Student: The binder covers a surface of strands, loops and a short stretch of helix on the SH2 domain of human growth factor receptor-bound protein 2. It is an antibody Fv, numbered sequentially along each chain.

The target is: WFFGKIPRAKAEEMLSKQRHDGAFLIRESESAPGDFSLSVKFGNDVQHFKVLRDGAGKYFLWVVKFNSLNELVDYHRSTSVSRNQQIFLRDIE

The starting design is: VH: QVQLVQSGAEVKKPGASVKVSCKASGYISSEDDFHWVRQAPGQGLEWMGRIIFDDGDAKYAPRLQDRVTMTRDTSTSTVYMELSSLRSEDTAVYYCAREEMATPQTQSGEFYWGQGTTVTVSS VL: DVVMTQSPLSLPVTLGQPASISCKSSQSLLSSNGNTYLNWFQQRPGQSPRRLIYKASNRDSGVPDRFSGSGSGTDFTLKISRVEAEDVGVYYCMQDKVLPLTFGQGTRLEIK

Co-folded model of the target and the binder:
């Protein structure tokens, strides 16, 4: 699920072809190494979310923090990434 | 507080080009979108295009795509809009606007506008 | 392009009275993700625009609660419960569902 430094438009193109809501990838910023974005298919749209970092370098989307992107992703397979919609991460096909 | 500071007013002749800059201050996310919107005297708002700050991907309004180019300089946190083959109809105030990428916590990104740049095209 | 049509184009209002501005889109702004991609902007005289409402009904940061947005699909309304002197200006709806982004023609709110 980690796609490195791919453009946002490429992430949208790839995920729009997926059948399942929650199909996702993590991409790294080209201009700011260490900044990550989560791109997720939901309906006919692809949504993009910042992966936040704290002062200790932990990753999070909400309040629960993780030592790695792997742990963040695995947690959000069963806990929605969105407050207003039920979006659970699923691997691309 | 985030501010967008645009370059100063310009007076151009028909057929020339203009390049307007927009410098962002404060913290900038690499995934933020920068829009350019213009307003002719006494008229409404017209969207010109949008550039993704991180990767430089730009999309333009179809009416303008053959004359407009948007670029950015990540080292100075500045975006640029260049409009070529100027006509008197291009006389307007040109605004940049920054749209922050939403986070799951905020549900939305903030939307900020520059002060505007007056471009006058006269013979 | 999605055509955004506002009414009225001119709206004189007495201070302290309610105001209502309509916006209609030529196609649905409701996405299959459940979001409605309709925004409202305010432009005071001599100033840059300011976003008031995003996703049809959500107030932006620092926007007074006398402003409210409603509607879905193709029909949208901006309401001001009690107009104040500082509300003078032009109000624009804008859709951000599809490119190119498109604005309504604007509604000029004036105090009478």

Tutor: All structures and outcomes here are inferred from computed predictions, not measured. Let's mark binder residues VH or VL; unmarked ones belong to the target.

Student: VL Asn33 rests against Phe42 and hydrogen-bonds to Asp45 and, through its backbone, Gln85. Is histidine in its place harmful or helpful?

Tutor: Harmful, apparently: predicted binding weakens, so the starting design stays. Histidine keeps Phe42 and Gln85 but trades Asp45 for Asp21 and Gly43. Its neighbours VL Ser31 and VL Ser32 lose their hydrogen bonds, although VL Tyr37 picks up Asp45. The ring may unsettle this part of CDR-L1.

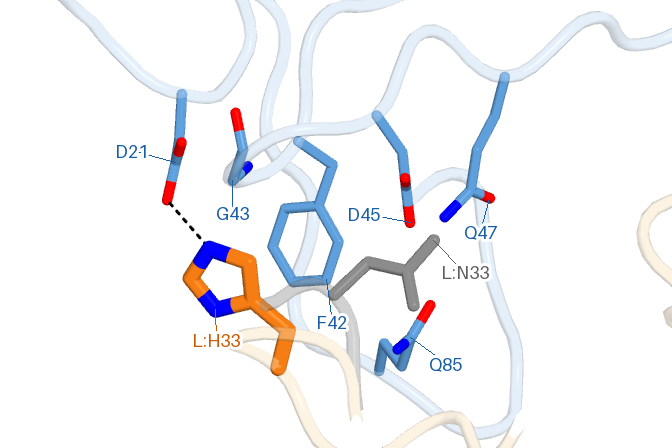
Histidine (orange) in place of VL Asn33 (gray), with target residues Asp21, Phe42 and Asp45 in blue. Dashes in these pictures mark polar contacts in a single prediction; only those that persist from model to model count as bonds in the text.

Student: VH Glu31 forms a salt bridge with Arg27 and a backbone hydrogen bond to Arg8, while VH Ala102 only grazes His48, Phe49 and Lys50. What's the verdict on aspartate in place of VH Glu31 with proline in place of VH Ala102?

Tutor: Favourable: predicted binding improves slightly, and both swaps enter the best design so far. Aspartate keeps both interactions and also lies against Arg8. Proline makes a backbone-to-backbone hydrogen bond with Lys50. A snugger acid or a stiffer CDR-H3 could be responsible, but this variant can't separate them.

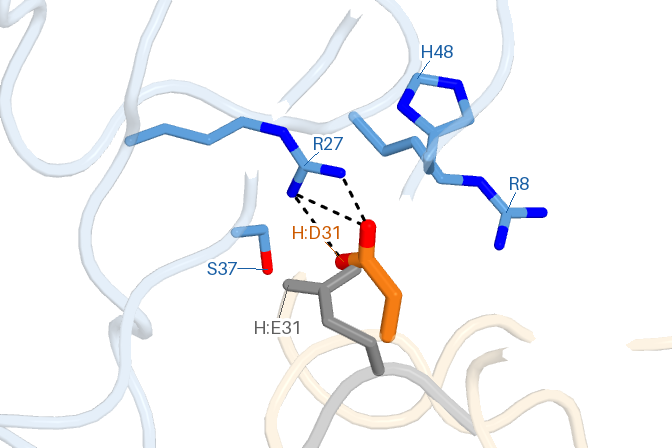
Aspartate in place of VH Glu31, with the target's Arg8 and Arg27.

Student: VH Asp54 hydrogen-bonds along the loop of Ser29, Glu30 and Ser31, close to Glu30's like charge. Does histidine in its place do anything to binding at all?

Tutor: Not really, it's predicted to be neutral, so aspartate stays. Histidine retains only a hydrogen bond to Ser31. Relief from charge repulsion may offset the lost bonds.

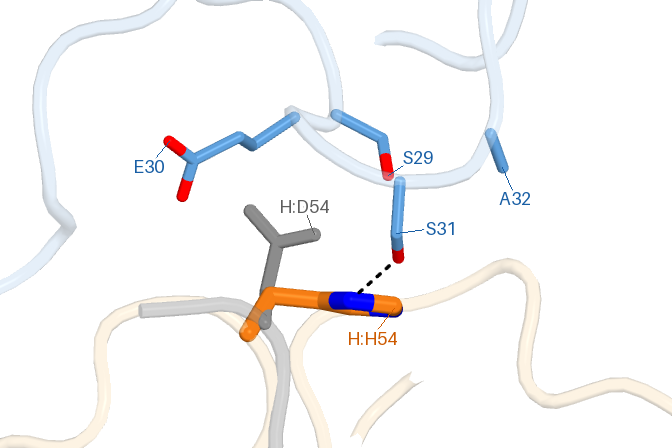
Histidine in place of VH Asp54, with the target's Ser29, Glu30 and Ser31.

Student: VH Ser29 brushes Asp35 and Lys50; VH Gln107 touches Phe49 and hydrogen-bonds to Ser82. Would you keep or drop a variant with tyrosine in place of VH Ser29 and glycine in place of VH Gln107?

Tutor: Either way; modelled binding hardly shifts, and neither swap is carried forward. Tyrosine lies against Asp35 and Lys50 and bonds to the Phe36 backbone, while glycine makes no lasting contact. A gain and a loss may cancel, or both may matter little.

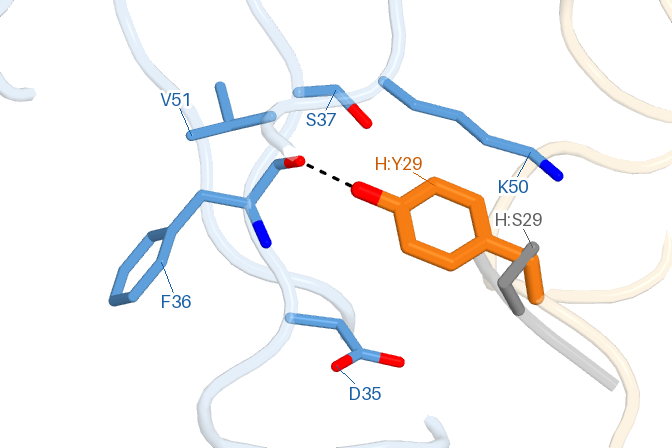
Tyrosine in place of VH Ser29, with the target's Asp35, Phe36 and Lys50.

Student: Take serine in place of VH Asp54, which holds the Ser29 loop, plus arginine in place of VL Ser31, which hydrogen-bonds to Asp45. Is that harmful or helpful?

Tutor: Neither, apparently, in the prediction, so both are set aside. The new serine scarcely reaches the loop, while arginine forms a salt bridge with Asp45. That bridge might compensate, though the histidine variant already suggests the aspartate is replaceable.

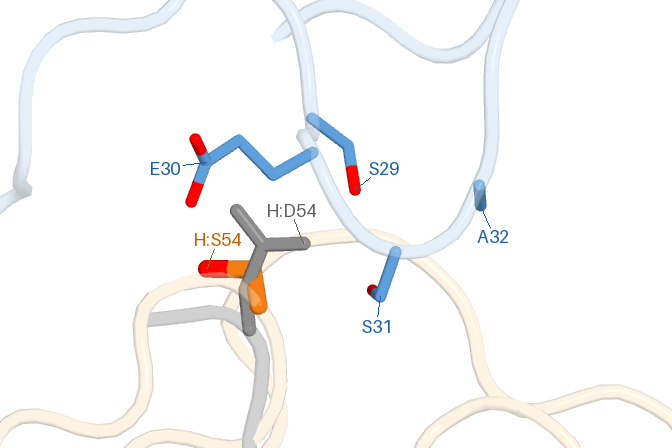
Serine in place of VH Asp54, with the target's Ser29, Glu30 and Ser31.

Student: VH Thr103 skims Phe49 and Leu52, and VH Gln107 meets Phe49 and Ser82. What's the verdict on aspartate in place of VH Thr103 with threonine in place of VH Gln107?

Tutor: Unfavourable, with weaker predicted binding, so the pair is dropped. Aspartate just grazes Leu61, and the new threonine bonds to Asn84 instead of contacting Phe49 and Ser82. A charge beside hydrophobic residues could be costly, as could the lost packing.

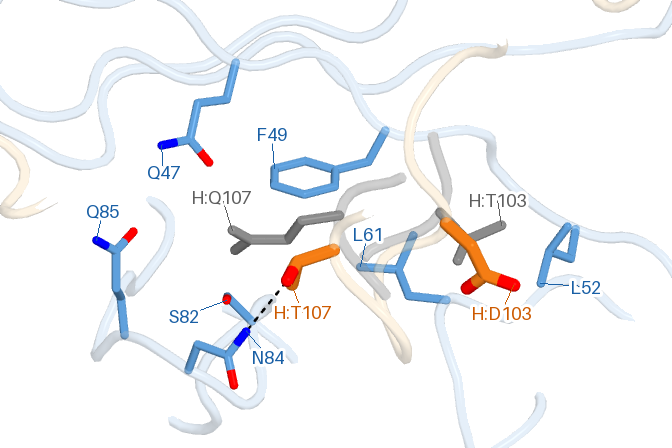
Aspartate in place of VH Thr103 and threonine in place of VH Gln107, with the target's Phe49, Leu61 and Asn84.

Student: VL Ser32 hydrogen-bonds to the backbone of Asn44. Does histidine in its place do anything to binding?

Tutor: Not really; computed binding is about the same, and serine stays. Histidine leans on Asn44 and hydrogen-bonds to it, probably exchanging one polar contact for a comparable one.

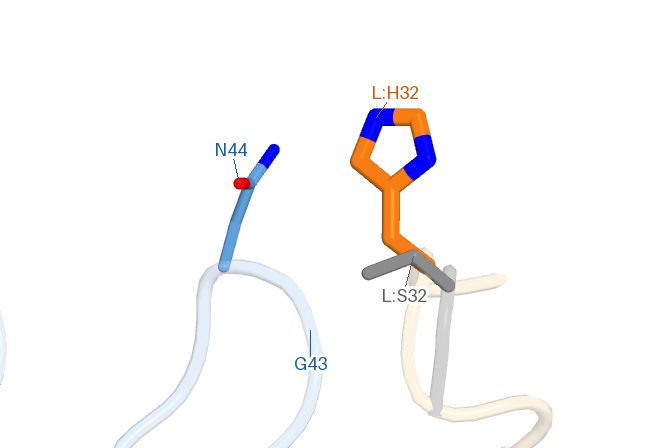
Histidine in place of VL Ser32, with the target's Gly43 and Asn44.

Student: Consider lysine in place of VH Asp57, which hardly meets Ala9, with serine in place of VL Asn33, which contacts Phe42, Asp45 and Gln85. Would you keep that variant or drop it?

Tutor: Either way; expected binding holds level, so the best design so far stands. Lysine finds no stable partner, and serine preserves the asparagine's contacts. A small polar side chain seems able to do the same job beside Asp45.

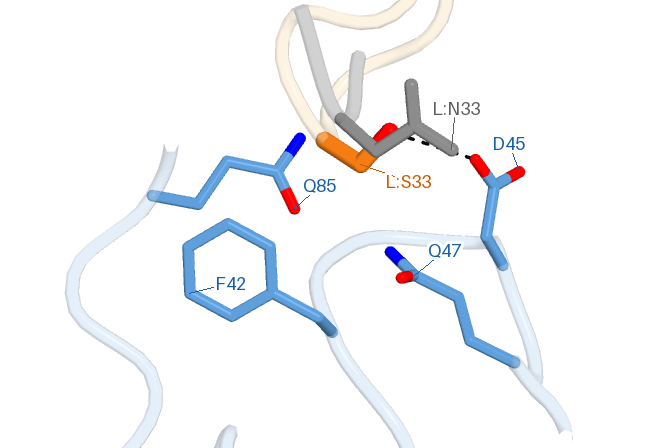
Serine in place of VL Asn33, with the target's Phe42, Asp45 and Gln85.

Student: Is valine in place of VH Asp54, the hydrogen-bonding partner of Ser29, Glu30 and Ser31, harmful or helpful?

Tutor: Very harmful, apparently: predicted binding falls sharply, and the swap is dropped. No reliable bound arrangement emerges, so there are no new contacts to describe. Since histidine and serine variants are tolerated, a branched, nonpolar side chain may be a poor match for this loop's hydroxyls and backbone groups.

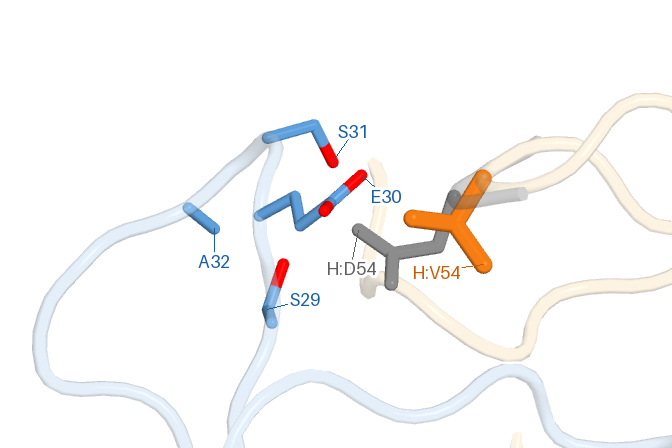
Valine in place of VH Asp54, with the target's Ser29, Glu30 and Ser31.

Student: What's the verdict on lysine in place of VL Asn33, which sits against Phe42 and bonds to Asp45 and Gln85?

Tutor: Neutral. Predicted binding is essentially unchanged, and asparagine stays. Lysine lies along Phe42 and Gly43 and forms a salt bridge with Asp21, perhaps making up for the hydrogen bonds it gives up.

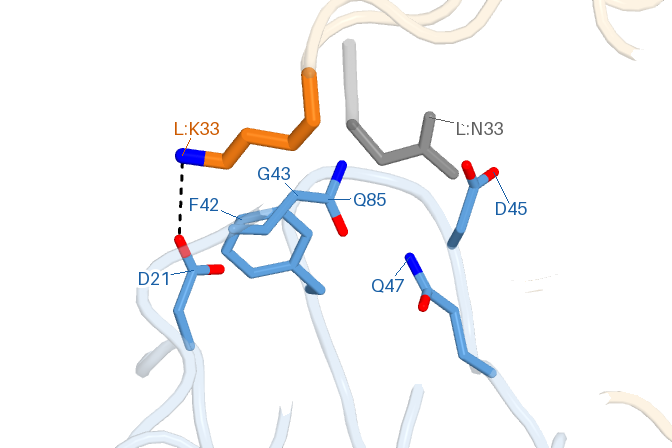
Lysine in place of VL Asn33, with the target's Asp21, Phe42 and Gly43.

Student: VH Ile52 rests against Arg8. Does tyrosine in its place do anything to binding at all?

Tutor: Not really, by the prediction, so isoleucine remains. Tyrosine keeps Arg8 and adds a hydrogen bond to Arg27, but VH Tyr27 loses Ala32 and Asp35. Those changes may balance.

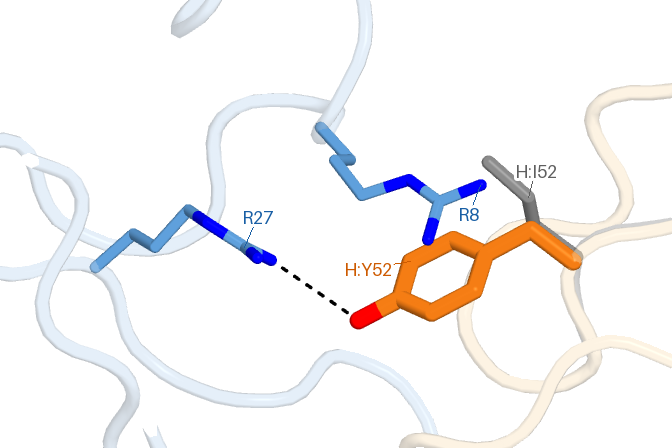
Tyrosine in place of VH Ile52, with the target's Arg8 and Arg27.

Student: VH Pro104 sits against Phe49 and Leu61. Would you keep or drop the variant with alanine in its place?

Tutor: Keep it; predicted binding improves greatly, making this the best design so far. Alanine touches only Phe49, and VH Gln107 gains a hydrogen bond to Gln47. Those contacts don't explain so large a gain. Possibly removing proline's backbone constraint lets CDR-H3 settle better.

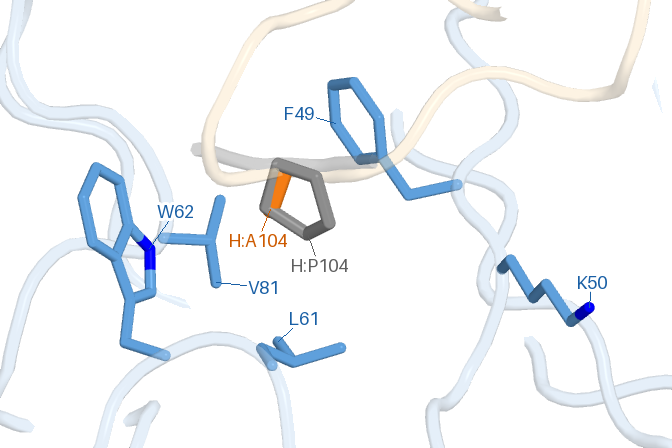
Alanine in place of VH Pro104, with the target's Phe49 and Leu61.

Student: VH Phe53 has no persistent target contact, while VH Met101 lies across Ser37, His48, Phe49 and Lys50. Is leucine in place of VH Phe53 with aspartate in place of VH Met101 harmful or helpful?

Tutor: Harmful, apparently, with much weaker modelled binding, so both are dropped. Neither new residue holds on to the target. Losing methionine's long, nonpolar reach across the strands is a plausible cause, but the leucine could also disturb CDR-H2, and neither swap appears alone.

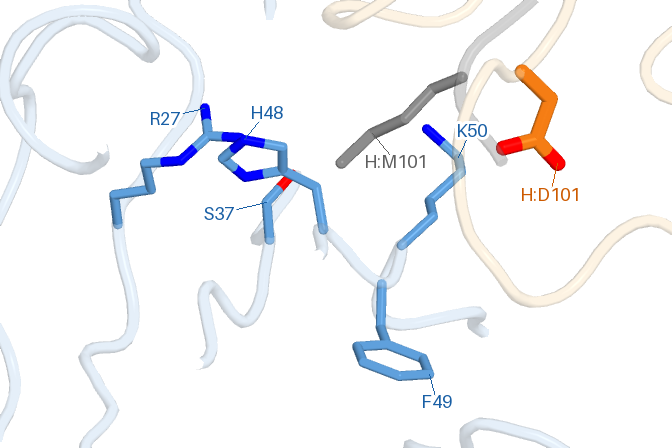
Aspartate in place of VH Met101, with the target's Ser37, His48, Phe49 and Lys50.

Student: What's the verdict on leucine in place of VH Ala104, which touches just Phe49?

Tutor: Favourable: computed binding improves slightly, and leucine joins the best design so far. It reaches Phe49, Leu61, Trp62 and Val81, probably filling this hydrophobic patch without proline's constraint. VH Gln105 and VH Gln107 lose hydrogen bonds, which may limit the gain.

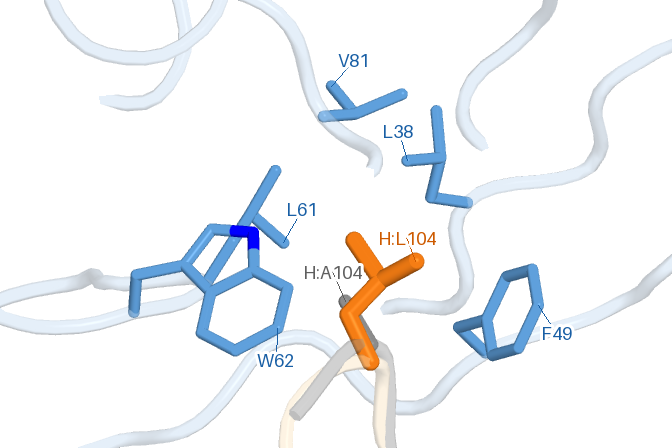
Leucine in place of VH Ala104, with the target's Phe49, Leu61, Trp62 and Val81.

Student: In this design, VL Asn33 still touches Phe42 and bonds to Asp45. Does lysine in its place do anything to binding here?

Tutor: Yes, it's predicted to weaken it, so asparagine stays. Lysine again bridges to Asp21 and touches Phe42 and Gly43, now also bonding to Gln85. VL Ser31 loses Asp45, but that happens in the neutral lysine variant too, so the contacts don't explain the difference. A swap's effect can evidently depend on the rest of the design.

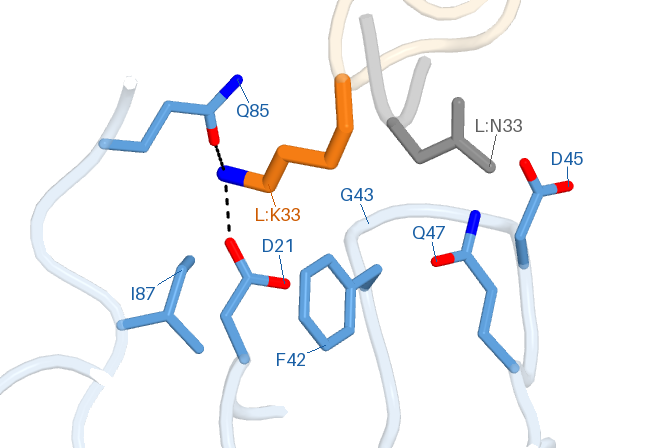
Lysine in place of VL Asn33, with the target's Asp21, Phe42, Asp45 and Gln85.

Student: Which design is best overall?

Tutor: The one with aspartate in place of VH Glu31, proline in place of VH Ala102 and leucine in place of VH Pro104. Its predicted binding is far better than the starting design's, and its interface is modelled with confidence.

Its sequence is: VH: QVQLVQSGAEVKKPGASVKVSCKASGYISSDDDFHWVRQAPGQGLEWMGRIIFDDGDAKYAPRLQDRVTMTRDTSTSTVYMELSSLRSEDTAVYYCAREEMPTLQTQSGEFYWGQGTTVTVSS VL: DVVMTQSPLSLPVTLGQPASISCKSSQSLLSSNGNTYLNWFQQRPGQSPRRLIYKASNRDSGVPDRFSGSGSGTDFTLKISRVEAEDVGVYYCMQDKVLPLTFGQGTRLEIK

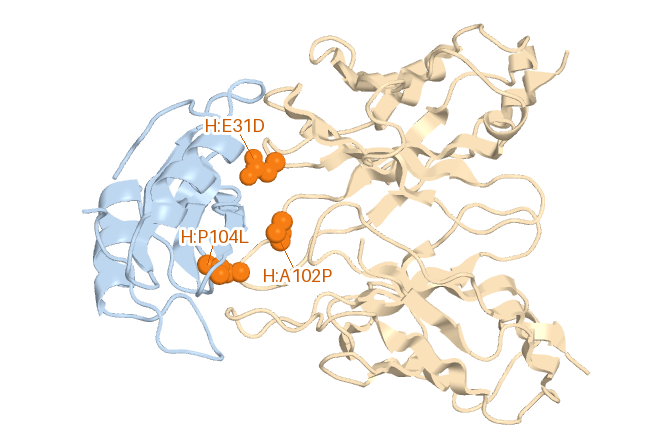
The whole final complex, with the target pale blue, the binder pale orange and the side chains that differ from the start as orange spheres.

Student: So what does this target want from a binder?

Tutor: The predictions favour a nonpolar stretch of CDR-H3 around Phe49: VH Met101 across the strands, VH Pro102 pairing with the Lys50 backbone, and VH Leu104 in the hydrophobic patch. The clearest gain comes from replacing proline at VH position 104, where leucine slightly outdoes alanine.

The favoured design also meets the arginines with acids, VH Asp31 at Arg27 and VH Asp33 at Arg8, though the latter is never varied. VH position 54 seems to need a polar side chain, not necessarily a charged one, and VL position 33 suits a small hydrogen-bonding partner for Asp45.

The predictions argue against valine at VH position 54 and histidine or lysine at VL position 33. Aspartate at VH positions 101 or 103 also looks best avoided, though that evidence comes only from paired swaps.